Variants of a minibinder against ribosomal RNA small subunit methyltransferase A

The starting design is an 80-residue minibinder that lays its first helix across a mostly helical surface of ribosomal RNA small subunit methyltransferase A from Armatimonadota. All structures and binding outcomes here are computed, not measured.

Target sequence: MGTPEGQGTHLSRASIIALLVDLHEPRALRAFLSRHGYSPQKSLGQHFLCSKRVSRAIATALQGMKGALEIGPGPGALTSLLCEVCESVEAIELDARAESALSESAPCAKVTLGDALSVDWAEILERLPRPRAIVSNLPYLITGPLLGRVEGHALRIDLAVLMMQAEVADRVRAAAGDSARGALSVTMQCLFCIEKVVEAPPGCFVPPPKVQSTVLKLTPRKHVDWVRAAEIKRLSHLGFRQPRKTLLNNLSLQYSKSAVAEAIEEVKLAASVRPHQLELEHWELLVRRLSGS

Starting binder sequence: SRFNARSPEDKDQIAFLVYSLQSIVNSAKERITGIDDAAADGSDDSPPQREIRRELMKIRANTEVALAAALRIDRIMRAL

The predicted pose of the binder on its target:
Amino acid sequence: MGTPEGQGTHLSRASIIALLVDLHEPRALRAFLSRHGYSPQKSLGQHFLCSKRVSRAIATALQGMKGALEIGPGPGALTSLLCEVCESVEAIELDARAESALSESAPCAKVTLGDALSVDWAEILERLPRPRAIVSNLPYLITGPLLGRVEGHALRIDLAVLMMQAEVADRVRAAAGDSARGALSVTMQCLFCIEKVVEAPPGCFVPPPKVQSTVLKLTPRKHVDWVRAAEIKRLSHLGFRQPRKTLLNNLSLQYSKSAVAEAIEEVKLAASVRPHQLELEHWELLVRRLSGS
Amino acid sequence: SRFNARSPEDKDQIAFLVYSLQSIVNSAKERITGIDDAAADGSDDSPPQREIRRELMKIRANTEVALAAALRIDRIMRAL
Repeated sequence: MGTPEGQGTHLSRASIIALLVDLHEPRALRAFLSRHGYSPQKSLGQHFLCSKRVSRAIATALQGMKGALEIGPGPGALTSLLCEVCESVEAIELDARAESALSESAPCAKVTLGDALSVDWAEILERLPRPRAIVSNLPYLITGPLLGRVEGHALRIDLAVLMMQAEVADRVRAAAGDSARGALSVTMQCLFCIEKVVEAPPGCFVPPPKVQSTVLKLTPRKHVDWVRAAEIKRLSHLGFRQPRKTLLNNLSLQYSKSAVAEAIEEVKLAASVRPHQLELEHWELLVRRLSGS
Repeated sequence: SRFNARSPEDKDQIAFLVYSLQSIVNSAKERITGIDDAAADGSDDSPPQREIRRELMKIRANTEVALAAALRIDRIMRAL
């Protein structure tokens, strides 16, 4: 491709070319990245989503959203689709090299350069129209902290559509009795209805990662008792502190053993029950029995 | 927008403030426990770790004061 000859129009030839580039096709994406000097960096753990199927599944999950905040848009393949679905799209991107790429691929999106763990999400979310969503291909190295930020903004969003390592997704959605169930499972399920949207094998990325990814749809539950949810979060973190130990052993770190044993019996659980075996309702009943300390 | 202590939306905002403050208290407690565990098993008891512990104790204490106030507001609003 020759040098663009932007003459007398709002859109330059480079902008027109970017609008025609299929960023969901690997060769086209690699050429686009090269043109913007935007090689994926190993130290940042960059694996750019490059799959029409996965991107469309994410866009379909967002139907009806008017606003979207994207975390880590990278070269903007998903971002351009968000602009077709939503009235208003904003993004937070750490890598300054993405700026020129995004100005071409997704000029519709307002980009804040910054660390997603430091930028004020509340300020951005409050100016987006409702219904509004958070959307992200979560960087694997900071998935836990980013999930914590999504949790902390649950009242500011109507939806979250998040891609993460399949193992992490399994923990987030793990049901009672599943060995993957932990404090993360209980905490997130207290706040959100969680649905799997699509799986993304390594071939859906440039460069491919070593592990499978899963896209989850998190819908904030209506009418959450937030004070009770805080108590459940605290108690479940205690109950999972030593995940191979019984619930009795774990809760006895902070409560009398006799009080815990009585509470377990009252909610109709076996004395030897392990924390991953509890339904959300069991955690709620235990909180009520042990409250007052 | 205007605050209305009787509105379900503002009641939810206050209850969510309680949730958020409790989460900060719990996070600080967990990190303090992690520092104490590292010191006890000999893996890290450095001056920087002790300084971080002191700051986490301040975060916990100040956030507990804020949490008590938010719980007070929540009780008042539930009575309305």

At the centre, binder Tyr19 sits among target Leu191, Trp226, Ala229, Ala230 and Lys233 and hydrogen bonds to Glu151. Binder Phe16 lies against target Gly152, Leu155 and Trp226, while binder Ala15, Val18, Gln22 and Asn26 meet target Trp226, Val227, Ala230 and Arg234, respectively. Binder Ser23 and Glu30 hydrogen bond to target Lys233 and His237, and Arg78, on the binder's second helix, forms a salt bridge with target Asp225.

Each candidate is compared with the parent sequence, meaning the best design up to that point.

It would seem that isoleucine in place of Ala15, with leucine in place of Glu30, leaves predicted affinity much lower. The binder can no longer be placed reliably. Isoleucine may crowd target Trp226, and leucine cannot keep the hydrogen bond to target His237, so either edit could be responsible.

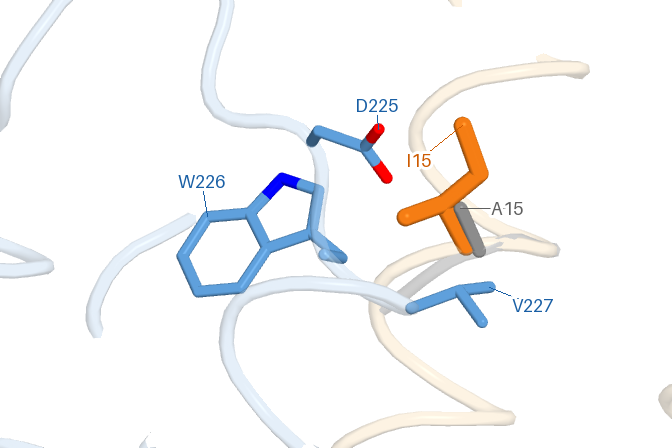
Isoleucine (orange) in place of Ala15 (gray), laid onto the parent's pose, with target Asp225, Trp226 and Val227 in blue. These views use one predicted model apiece and draw its polar contacts as dashes; the text follows the consensus of the predictions, so the two can differ.

For the candidate with asparagine in place of Gln49, the computed strength of binding persists at about the same level. Neither amide makes a lasting target contact from this spot on the second helix, and the edit is not kept.

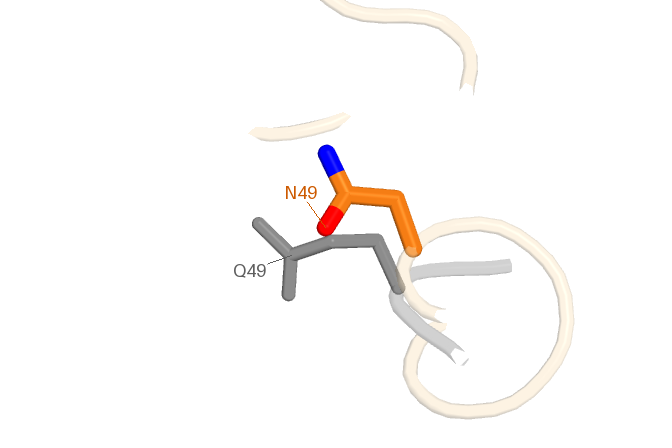
Asparagine in place of Gln49, with no target residue near enough to draw.

If tyrosine in place of Ala15 and glutamine in place of Ser23 are engineered into this binder, the target is predicted to find it a far looser partner. No dependable binding arrangement emerges. Both edits enlarge small side chains that lie against the target, at its Trp226 and Lys233, so crowding is a plausible cause.

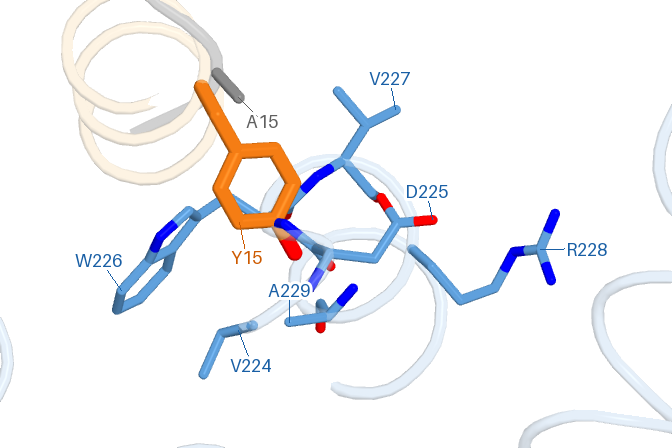
Tyrosine in place of Ala15, laid onto the parent's pose beside target residues Val224 through Ala229.

With glutamine in place of Phe16 and asparagine in place of Asp37, the binder is expected to bind about as strongly as before. Glutamine keeps the ring's contacts with target Leu155 and Trp226 and hydrogen bonds to the backbone of Gly152, which suggests an aromatic ring is not essential here. Binder position 37 has no consistent partner in either design. The parent sequence stands.

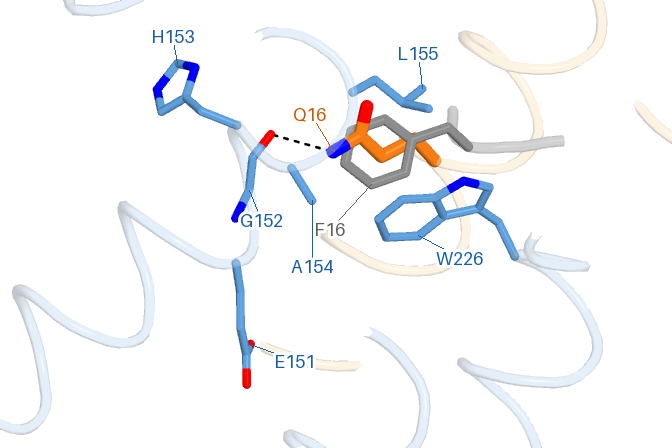
Glutamine in place of Phe16, near target Gly152, Leu155 and Trp226.

It would seem that isoleucine in place of Gln13, with methionine in place of Val18, leaves modelled affinity lower. In the parent, the glutamine only grazes target Leu155 and the valine rests on target Val227. The candidate's placement is uncertain, so its contacts cannot explain the loss.

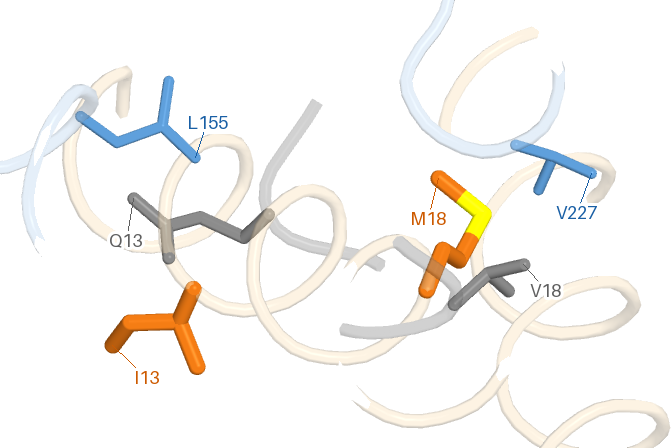
Methionine in place of Val18 and isoleucine in place of Gln13, with target Leu155 and Val227.

For the candidate with threonine in place of Tyr19, the predicted strength of binding shrinks sharply. The complex loses its well-defined arrangement. Threonine is probably too short either to fill the space between target Leu191, Trp226 and Lys233 or to bring its hydroxyl to Glu151.

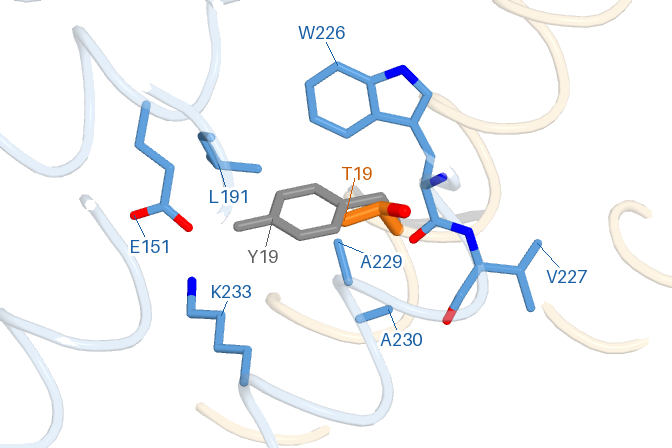
Threonine in place of Tyr19, laid onto the parent's pose among target Glu151, Leu191, Trp226 and Lys233.

If aspartate is put in place of Phe16, the target is expected to find the binder a much looser partner. Again there is no trustworthy pose. Since neutral glutamine is tolerated, the likely trouble is a short, charged side chain that is costly to bury against target Leu155 and Trp226, close to the acidic Glu151.

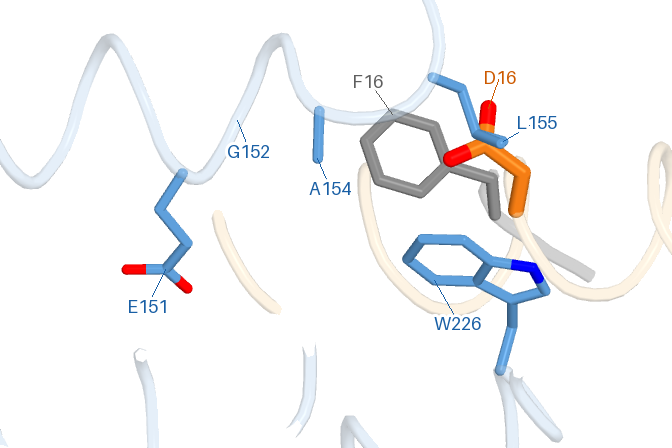
Aspartate in place of Phe16, near target Glu151, Gly152, Leu155 and Trp226.

Edited to carry valine in place of Asn26, the binder is predicted to bind far more strongly. The asparagine lies against target Arg234, whereas valine settles against target His237. Nearby, binder Gln22 gains contact with target Arg234, and binder Ser23 with more of target Lys233. A compact nonpolar group sheds water more cheaply than an amide and may let the helix seat better. This candidate becomes the parent sequence.

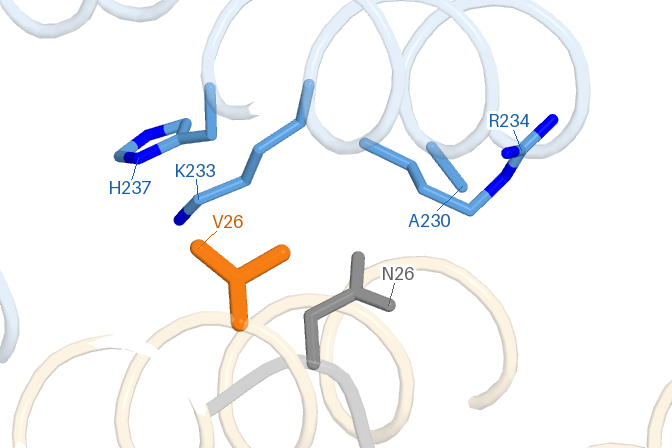
Valine in place of Asn26, with target Ala230, Lys233, Arg234 and His237.

It would seem that lysine in place of Ala15, with tryptophan in place of Phe16, leaves computed affinity much lower. Tryptophan keeps the same neighbours as phenylalanine, but lysine meets target Val227 instead of Trp226, and the salt bridge from binder Arg78 to target Asp225 disappears. Added bulk or charge may displace this end of the binder, though the two edits cannot be separated.

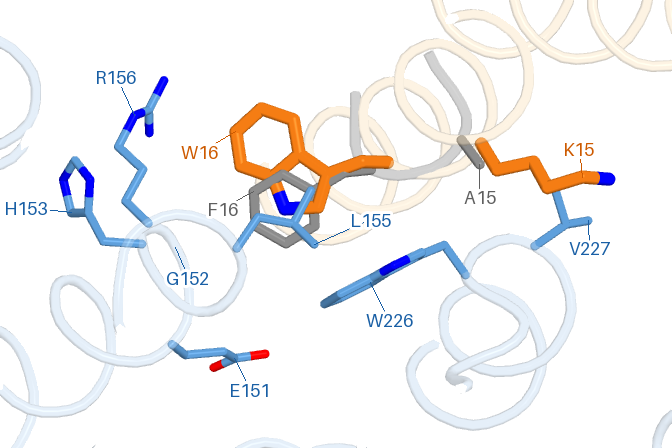
Tryptophan in place of Phe16 and lysine in place of Ala15, near target Gly152, Leu155, Trp226 and Val227.

For the candidate with phenylalanine in place of Tyr19 and glycine in place of Ser23, the modelled strength of binding shrinks. The ring keeps its packing but loses the hydrogen bond to target Glu151. Glycine gives up the one to target Lys233, hardly reaching that residue, and may also destabilize the helix. At least one of the original side chains seems to be worth keeping.

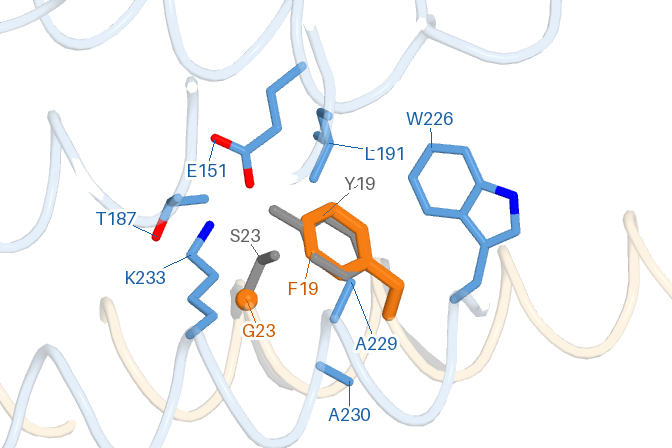
Phenylalanine in place of Tyr19 and glycine in place of Ser23, with target Glu151, Leu191, Trp226 and Lys233.

If glutamate in place of Asp12 and asparagine in place of Thr33 are engineered in, the target is predicted to find the binder a tighter partner. Aspartate only brushes target Leu155 and Trp226, while the longer glutamate rests on Leu155. Asparagine, like threonine, lies against target Arg241. The extra reach is an appealing explanation, but neither edit is tested alone. Both pass into the parent sequence.

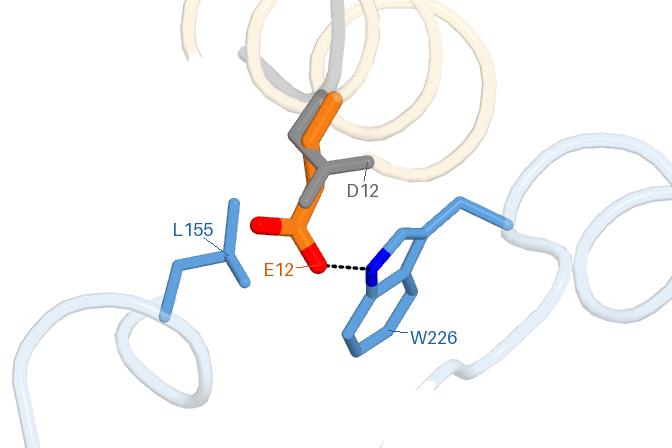
Glutamate in place of Asp12, beside target Leu155 and Trp226.

With tryptophan in place of Gln22 and glutamine in place of Asn33, the binder is expected to bind far less strongly. Tryptophan adds target Glu231 to the existing contacts with Ala230 and Arg234. The new glutamine hydrogen bonds to target Arg241, but binder Asp37 loses the salt bridge it makes to that arginine in the current parent. That exchange, or the indole's bulk, may outweigh the added contacts.

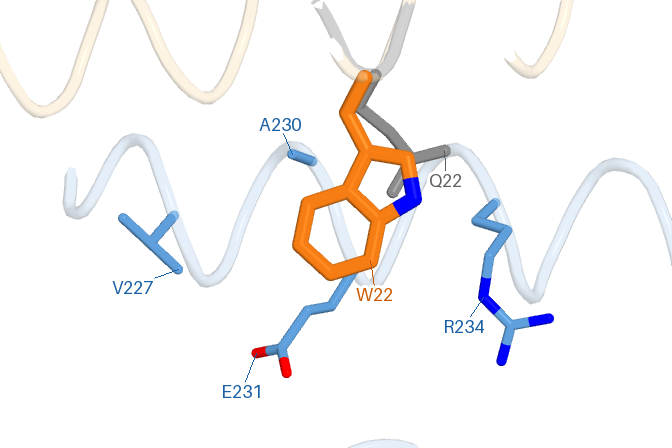
Tryptophan in place of Gln22, with target Val227, Ala230, Glu231 and Arg234.

It would seem that threonine in place of Gln22, with glutamine in place of Lys29, leaves predicted affinity higher. Threonine stays on target Ala230 but lets go of Arg234, which now forms a salt bridge with binder Glu64. Binder position 29 loses a faint contact with target Gln254. The shorter threonine may make room for the new ion pair, though removing the lysine's charge near this basic surface could also help. Both edits are carried forward.

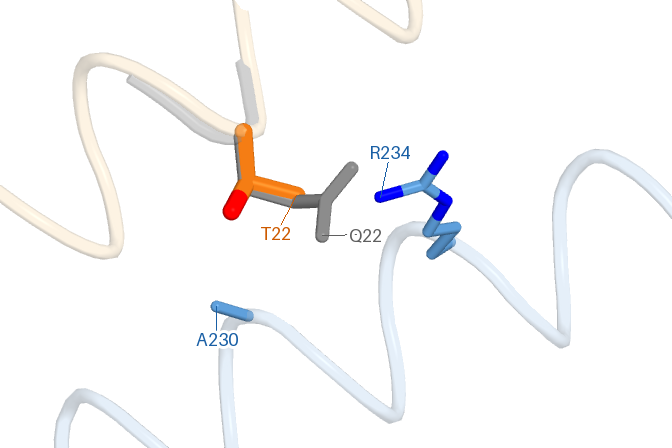
Threonine in place of Gln22, beside target Ala230 and Arg234.

For the candidate with asparagine in place of Phe16 and methionine in place of Tyr19, the computed strength of binding shrinks greatly. Asparagine only skims target Leu155 and Arg156, and methionine retains just target Trp226 and Ala230, with no hydrogen bond to Glu151. Binder Glu12 also loses its hydrogen bond and packing with target Trp226. Removing both rings probably leaves the core of the interface underfilled.

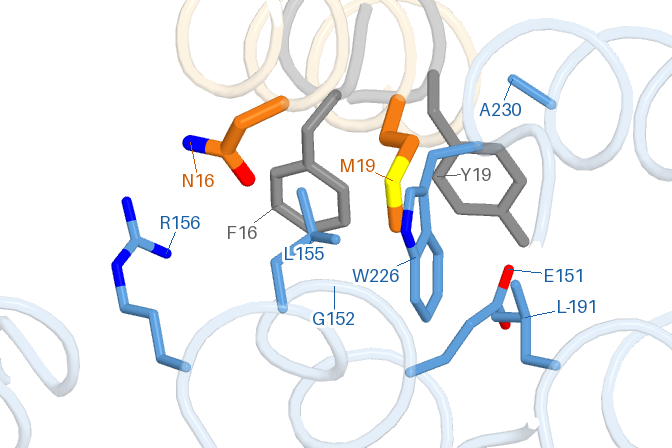
Methionine in place of Tyr19 and asparagine in place of Phe16, among target Glu151, Leu155, Arg156, Trp226 and Ala230.

The best design overall differs from the start by carrying Glu12, Thr22, Val26, Gln29 and Asn33. It is predicted to bind far more strongly than the starting design, and its interface is modelled with confidence.

Final binder sequence: SRFNARSPEDKEQIAFLVYSLTSIVVSAQERINGIDDAAADGSDDSPPQREIRRELMKIRANTEVALAAALRIDRIMRAL

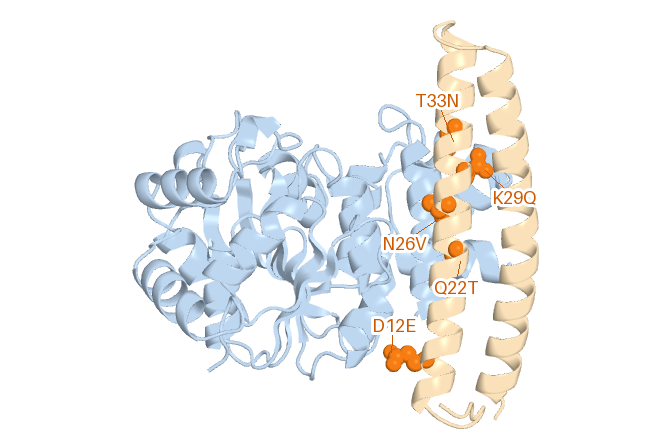
The whole final complex, with the target pale blue, the binder pale orange and the side chains that differ from the start as orange spheres.

For this target, the predictions favor a helix anchored by Tyr19, whose ring packs beside target Trp226 and whose hydroxyl reaches target Glu151. Binder position 16 should cover target Leu155 and Trp226, as phenylalanine does and glutamine apparently can. The clearest gain from a single edit comes with a small nonpolar side chain, valine, at binder position 26, next to target His237.

On the weaker evidence of paired edits, the predictions also favor small residues at binder positions 15, 22 and 23, glutamate at 12 and asparagine at 33. Around this core, the best design pairs binder Glu30, Asp37, Glu64 and Arg78 with target His237, Arg241, Arg234 and Asp225, respectively. The changes to avoid are loss of the ring at binder position 19, aspartate at 16 and, more tentatively, bulky side chains at 15, 22 or 23.